# Editing a minibinder against a Gimesia fumaroli helix-turn-helix protein

The target was a helix-turn-helix domain protein from Gimesia fumaroli, possibly a single domain of it.

Target sequence: MSTIQDFSDLKTVKEAAEEFGITTARVRQICIDNNIGSKRGRDRFLTPDDMDKLQEIRTQPKKPQNTFTVSEAAERLGVSDSRIRQLCLENGIGEIKGRDRFISDKGMEKLKSIPRKIGRPKKEI

Starting binder sequence: HYEHMSRRELRRLLRNLFQAMLYFKQIYERLKRRRRSSAAAIRAVERIMRRINAEYLAVRRQLEAQ

Folding the sequences together gives this model.
């Protein structure tokens, strides 16, 4: 019974943003990208099913568990982000999700095992 | 009430009631934002919205029973 049971179950974008503790712009973006909600003029309204979909999407982790970003890997290994990207490309390390590469614990171990020239890339001008 | 309506007629009515719910929800939100809105006007819209919601649920229940 995910249908409207009471009038108050029909939410505005503002009410959804307040309930989830995120911005109205973020709610709108998720709804547009995922075809969530019912528009009337410039307003969008969300049924309980729409709220459930919104909650599922907003709680998806940006960063997979037990992974490192390129920036985190670079910091831990003492080299530039560019060098980490290069090594990951050359060695098939990490997984790209959206715009970001995520490096597993095993991927970090592979990066550590690559010869110690990691710290020298920008001197080869 | 709705026993004599076809499934097609019931689905159409359900869609129309949902659109009415959106319409009055829109009016309700505008009234709540305005500083000088009458409490009586707000309560009148709430009563209309509750009636539409009750009818929506009754139609949905009939459609599921068919």
């Amino acid at each position: 019974m995910s249908t409207i049971q009471d009038f108050s179950d029909l939410k505005t974008v503002k009410e959804a943003a307040e309930e989830f503790g995120i911005t109205t712009a973020r709610v709108r973006q998720i709804c547009i990208d995922n075809n969530i909600g019912s528009k009337r003029g410039r307003d969008r309204f969300l049924t309980p099913d729409d709220m459930d979909k919104l909650q599922e999407i907003r709680t998806q982790p940006k960063k997979p568990q037990n992974t490192f970003t390129v920036s985190e890997a670079a910091e831990r290994l003492g080299v530039s982000d560019s060098r980490i990207r290069q090594l990951c490309l050359e060695n098939g390390i990490g997984e790209i999700k959206g715009r970001d590469r995520f490096i597993s614990d095993k991927g970090m171990e592979k990066l550590k095992s690559i010869p110690r020239k990691i710290g020298r890339p920008k001197k080869e001008i | 009430h709705y026993e004599h309506m076809s499934r097609r007629e019931l689905r159409r009515l359900l869609r129309n009631l949902f659109q009415a719910m959106l319409y009055f929800k829109q009016i309700y939100e505008r009234l709540k934002r305005r500083r000088r809105s009458s409490a009586a006007a707000i309560r009148a819209v709430e009563r209309i919205m509750r009636r539409i919601n009750a009818e929506y649920l009754a139609v949905r229940r009939q459609l599921e029973a068919q």

Every structure and outcome here was computed, so the verdicts describe predicted interface quality and none was measured in an experiment.

## Gln26 to Ser and Arg60 to Gln

The first candidate changed Gln26 to Ser and Arg60 to Gln, and came out about level with the starting design in the prediction. On the binder's first helix, Gln26 had hydrogen-bonded to target Asp43 and the backbone of target Arg40. The shorter serine kept only the Asp43 bond. On the second helix, Gln60 added a hydrogen bond to target Thr3. Salt bridges were traded too: binder Arg33 gained one with target Asp43, while binder Lys25 lost one with target Glu15. The starting design remained the current lead.

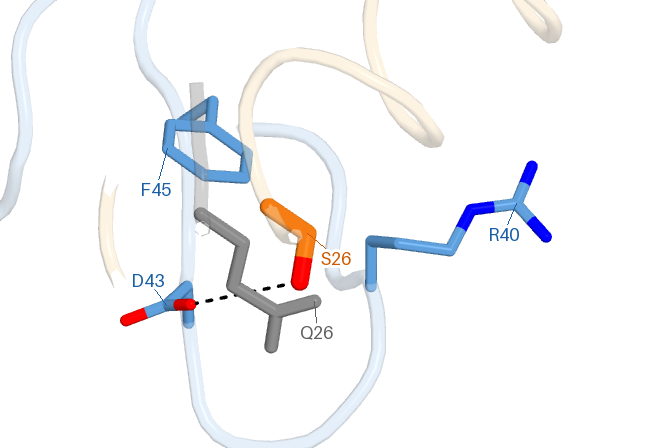
Gln26 to Ser near Arg40, Asp43 and Phe45, with the old side chain in gray, the new one in orange and target residues in blue. Here and below, any dashes link polar atoms that lie close in one sampled model; only those that persist from model to model count as bonds in the text.

## Leu22 to Ile and Lys25 to Ile

With Leu22 to Ile and Lys25 to Ile, the binder was far less likely to bind, by the model, which could not place it reliably. Leu22 had rested against target Leu10, Ser38 and Phe45. Lys25 had lain along target Phe7, Leu10 and Phe45, hydrogen-bonding to the Leu10 backbone and pairing with Glu15. Isoleucine cannot make those polar interactions and branches close to the helix, though either edit could have done the damage.

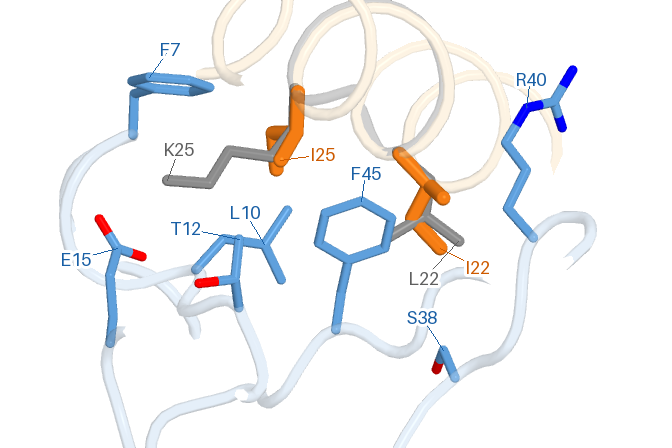
Leu22 to Ile and Lys25 to Ile, overlaid on the earlier pose beside target Phe7, Leu10, Glu15, Ser38 and Phe45.

## Asn53 to Asp and Leu57 to Phe

Two edits on the second helix, Asn53 to Asp and Leu57 to Phe, were disfavored by the calculation. Asn53 had touched target Asp6 and hydrogen-bonded to the backbone of target Gln5, whereas aspartate bonded to the backbone of target Phe7. Phe57 lost leucine's contact with Gln5 and found no lasting replacement. A negative charge near Asp6 or the unused ring may have been responsible.

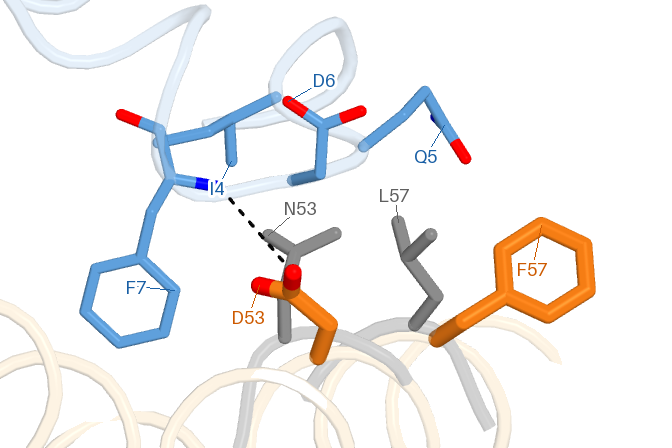
Asn53 to Asp and Leu57 to Phe beside target Ile4, Gln5, Asp6 and Phe7.

## Met21 to Tyr and Gln26 to Tyr

Changing Met21 to Tyr and Gln26 to Tyr put the candidate behind in the prediction. Position 21 exchanged its contact with target Ile4 for Phe7 and Leu10. Tyr26 covered target Arg40, Gly41, Asp43 and Phe45 but made none of glutamine's hydrogen bonds, and binder Lys25 lost its backbone bond as well. The added aromatic surface apparently did not make up for the missing polar contacts.

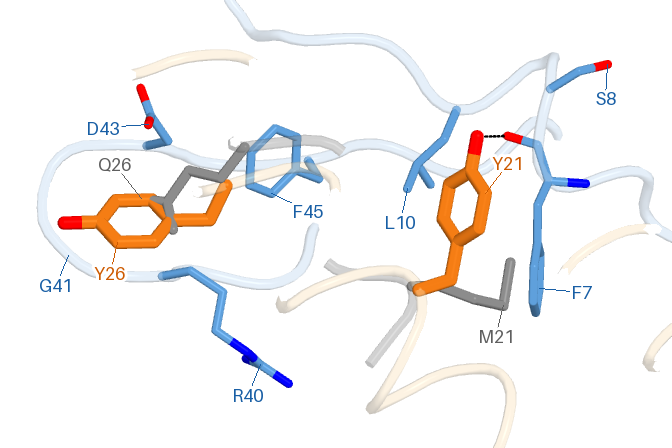
Met21 to Tyr and Gln26 to Tyr with target Phe7, Leu10, Arg40, Asp43 and Phe45.

## Lys25 to Ala

On its own, Lys25 to Ala was heavily disfavored by the calculation and left no trustworthy binding arrangement. Lysine offers a long nonpolar stem, here set against target Phe7, Leu10 and Phe45, and a charged tip, here paired with target Glu15. Alanine has neither. This single edit marked Lys25 as a likely anchor and suggested that losing it could account for the isoleucine result too.

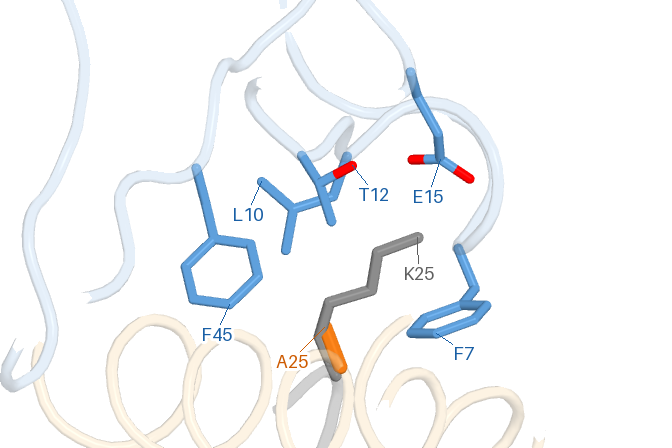
Lys25 to Ala, overlaid on the earlier pose near target Phe7, Leu10, Glu15 and Phe45.

## Tyr23 to Gln and Glu29 to Asp

The prediction hardly moved for Tyr23 to Gln with Glu29 to Asp, so neither was kept. Gln23 leaned on target Arg40 as tyrosine had. Glu29 had touched target Thr12 while sitting near the like-charged Glu15, and the shorter aspartate only grazed target Thr12 and Phe45. Any relief from repulsion may have been offset by the weaker contact.

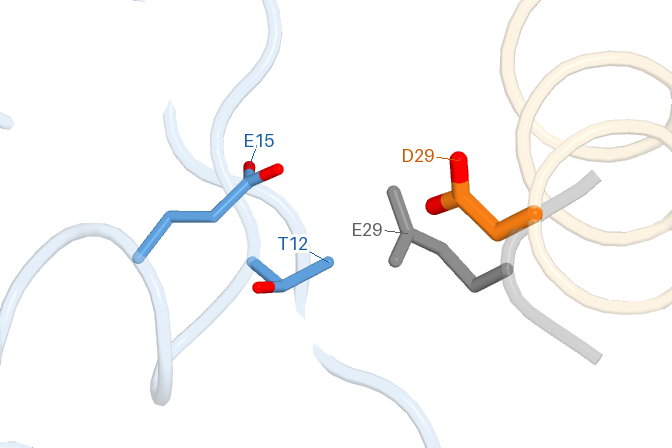
Glu29 to Asp beside target Thr12 and Glu15.

## Val59 to Ala

Val59 to Ala left the binder about as likely to bind, by the model, and was not carried forward. Neither side chain at this second-helix position stayed in touch with the target, so trimming it cost the interface nothing evident.

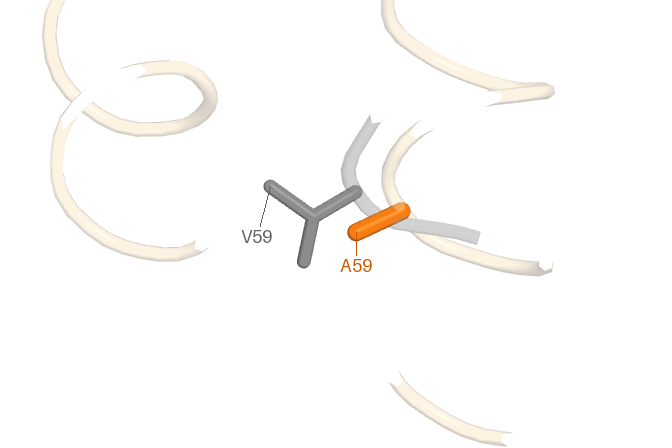
Val59 to Ala, with no target residue close enough to be drawn.

## Met49 to Phe

The candidate carrying Met49 to Phe came out ahead in the prediction. From the second helix, methionine had reached only target Phe7, while phenylalanine met Ile4, Asp6, Phe7 and Leu10. Binder Phe24 and Val45 also closed in on Phe7, and binder Gln26 gained another hydrogen bond to target Arg40, although a few contacts elsewhere lapsed. The flat, nonpolar ring probably completed a hydrophobic cluster around Phe7. This candidate became the current lead.

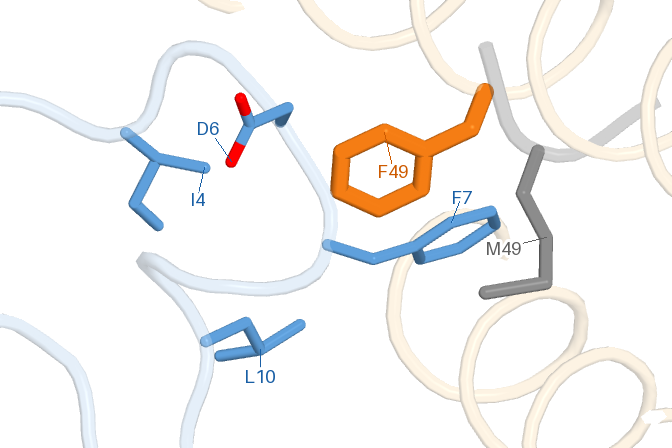
Met49 to Phe among target Ile4, Asp6, Phe7 and Leu10.

## Gln19 to Trp

Gln19 to Trp made the binder less likely to bind than the current lead, by the model. Glutamine had only brushed target Lys39 and Arg40. Tryptophan settled against Lys39, but binder Leu22 lost touch with Arg40. A bulky ring at this polar edge may have disturbed its neighbors, though the contacts did not clearly explain the decline.

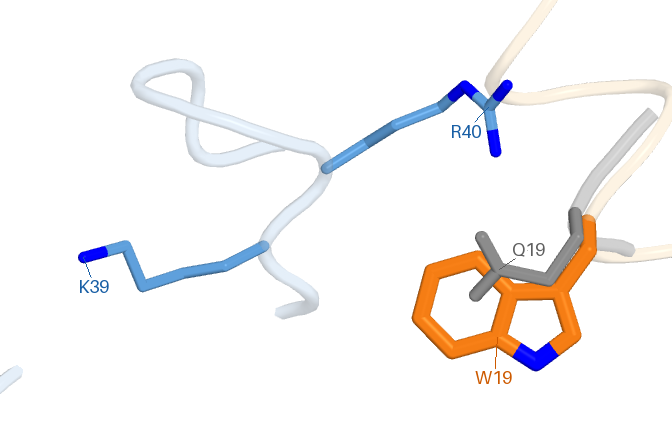
Gln19 to Trp beside target Lys39 and Arg40.

## Gln26 to Lys and Glu46 to Met

Pairing Gln26 to Lys with Glu46 to Met left the candidate far behind in the prediction. Lys26 formed a salt bridge with target Asp43 but gave up glutamine's hydrogen bonds and all contact with target Arg40, whose positive charge may have repelled it. Met46 touched target Phe7 as glutamate had, while binder Phe24 lost Phe7 and binder Phe49 lost target Ile4. The larger contact change was at position 26, but neither edit was tested alone.

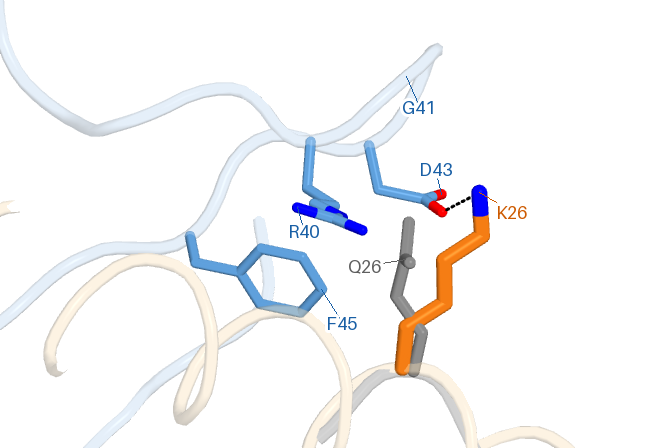
Gln26 to Lys near target Arg40, Gly41, Asp43 and Phe45.

## Phe18 to Asn and Lys25 to Ala

The calculation strongly disfavored Phe18 to Asn combined with Lys25 to Ala, and could not settle on a convincing complex. Phe18 had lain against target Ser38 and Thr47. Lys25 in the current lead bonded to the backbones of target Phe7 and Leu10 and paired with Glu15. Since Lys25 to Ala alone had been just as disruptive in the starting design, this candidate said little about Phe18.

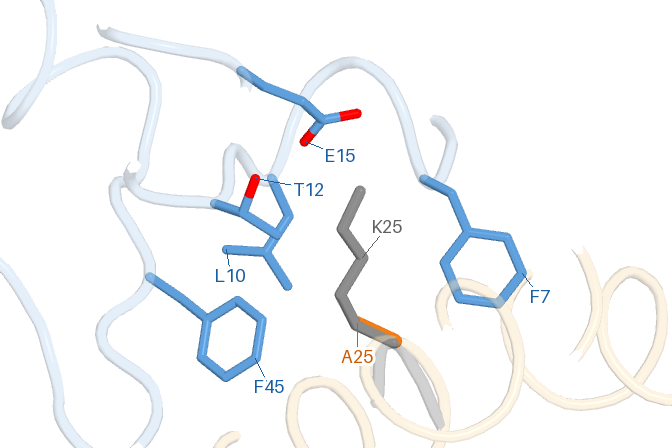
Lys25 to Ala, overlaid on the earlier pose by target Phe7, Leu10, Thr12, Glu15 and Phe45.

## Tyr28 to Ile

With Tyr28 to Ile, the candidate fell behind the current lead in the prediction. Tyrosine had reached from the first helix to target Phe7, but isoleucine held no consistent contact with the target. The binder shifted, and its Phe24 also came away from Phe7. The long aromatic side chain probably formed one wall of the cluster around that target ring.

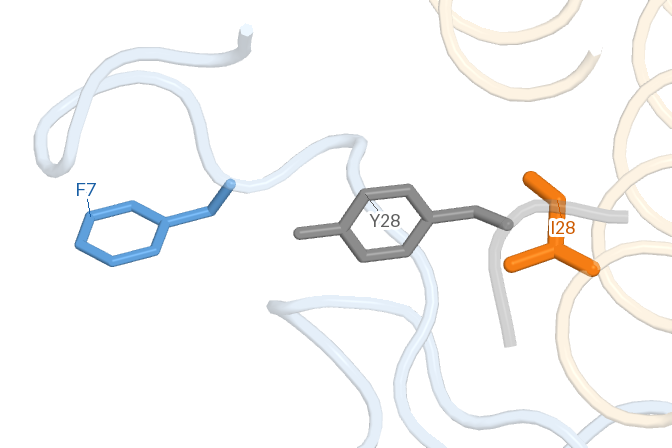
Tyr28 to Ile next to target Phe7.

## Asn53 to Ala and Leu57 to Gln

Together, Asn53 to Ala and Leu57 to Gln were favored by the calculation. In the current lead, Asn53 had hydrogen-bonded to the backbone of target Ile4, which Leu57 only skimmed. Ala53 gave up that bond and sat against target Gln5, while Gln57 reached target Thr3. A small side chain may have let the target's N-terminal loop lie closer, and glutamine may have suited its polar surroundings, but the credit could not be divided. Both edits joined Phe49 in the current lead.

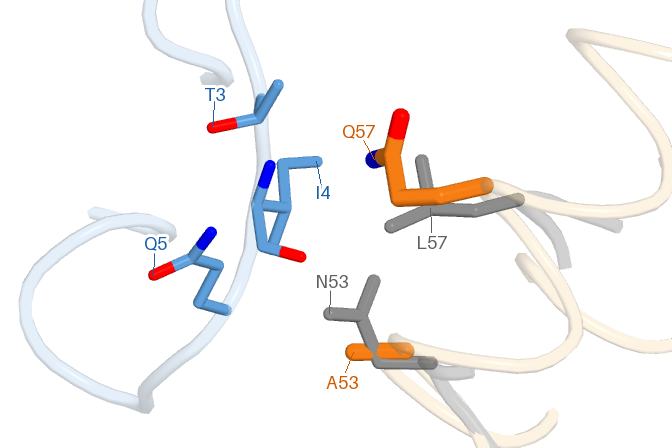
Asn53 to Ala and Leu57 to Gln along target Thr3, Ile4 and Gln5.

## Tyr28 to Phe and Phe49 to Tyr

Tyr28 to Phe and Phe49 to Tyr, which in effect moved a hydroxyl between rings, made binding less likely, by the model. Phe28 still touched target Phe7. Tyr49 kept target Asp6, Phe7 and Leu10 but lost Ile4, and binder Phe24 lost Phe7. The hydroxyl may have fitted poorly in the nonpolar cluster, although the edit at position 28 could also have contributed.

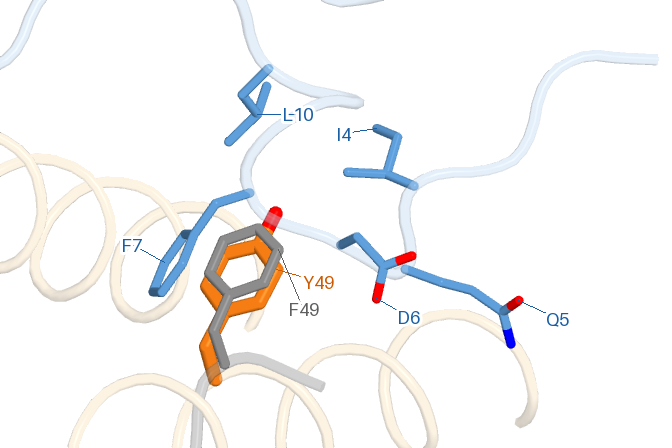
Phe49 to Tyr with target Ile4, Asp6, Phe7 and Leu10.

## Phe49 to Trp

Phe49 to Trp came out behind in the prediction. Tryptophan kept all of phenylalanine's partners and added a hydrogen bond to the backbone of target Gln5. However, binder Phe24 separated from target Phe7 and binder Ala53 from Gln5. As with tyrosine, a side chain larger than phenylalanine seemed to crowd its neighbors out of place.

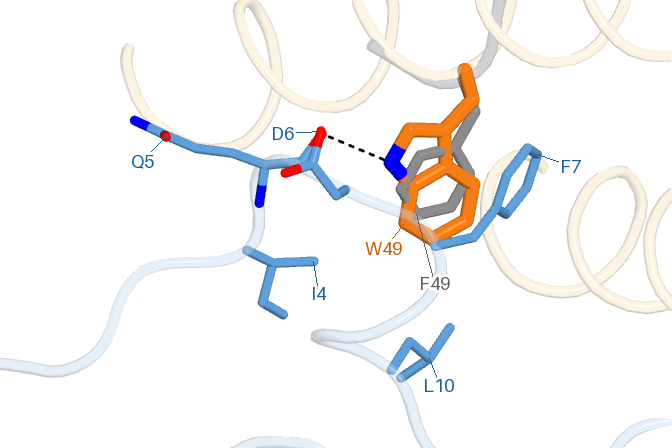
Phe49 to Trp against target Ile4, Gln5, Asp6, Phe7 and Leu10.

## Ala53 to Val

By the model, Ala53 to Val made the binder far less likely to bind, with no dependable placement on the target. Alanine had sat directly against target Gln5. The longer asparagine had been tolerated here in earlier designs, so size alone was an unlikely cause. Valine branches right beside the backbone, which may have blocked the target's loop or strained the helix.

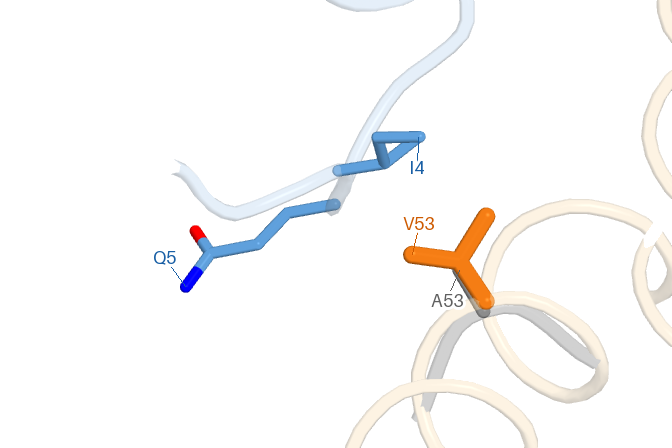
Ala53 to Val, overlaid on the earlier pose beside target Ile4 and Gln5.

## Tyr23 to Trp

The calculation had no real preference between Tyr23 to Trp and the current lead, which stayed in place. Tryptophan lay against target Arg40, as tyrosine and glutamine had, suggesting that this contact depended little on the side chain.

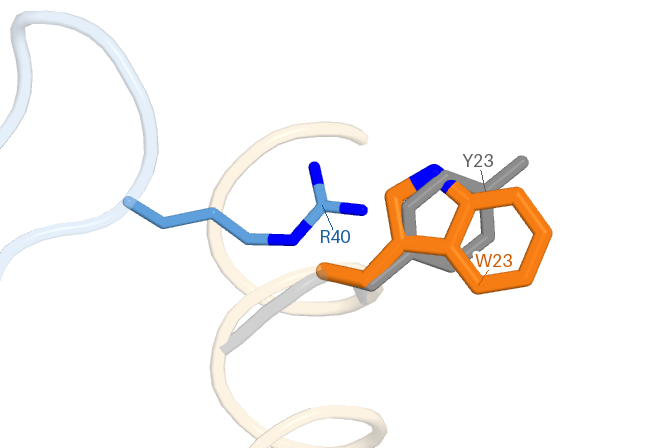
Tyr23 to Trp beside target Arg40.

## The resulting design

The best design carried Met49 to Phe, Asn53 to Ala and Leu57 to Gln. It came out far ahead of the starting binder in the prediction, with a confidently modelled interface.

Final binder sequence: HYEHMSRRELRRLLRNLFQAMLYFKQIYERLKRRRRSSAAAIRAVERIFRRIAAEYQAVRRQLEAQ

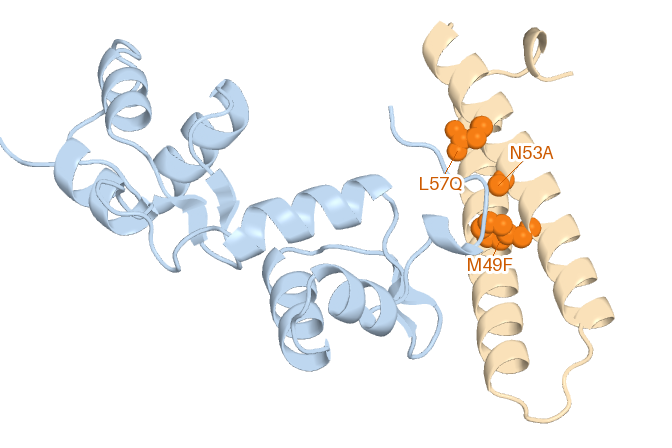
The whole final complex, with the target in pale blue, the binder in pale orange and the side chains that differ from the start as orange spheres.

## What this target wants from a binder

The predictions favored a snug hydrophobic cluster around target Phe7, extending to Ile4 and Leu10. Phenylalanine suited binder position 49 better than methionine or tryptophan, and an aromatic ring at position 28 helped enclose Phe7 alongside binder Phe24.

On the first helix, they favored lysine at position 25, with its stem against the target's nonpolar residues and its tip near Glu15. Every candidate lacking it fell far behind. Position 26 appeared to need a neutral side chain able to hydrogen-bond to target Asp43, as glutamine and serine did. Binder Phe18 and Leu22 also carried contacts, though neither was tested alone.

Along the target's N-terminal loop, the preferred pairing was a small Ala53 with a polar Gln57. Binder positions 23 and 59 tolerated the changes tried. The predictions argued against valine at 53, isoleucine at 28 and tryptophan at 19 or 49. Candidates with tyrosine or lysine at 26, tyrosine at 49, or Asp53 with Phe57 were also disfavored, though only as paired edits. An extra hydrogen bond or salt bridge was no guarantee of a better prediction when neighboring contacts were lost along the way.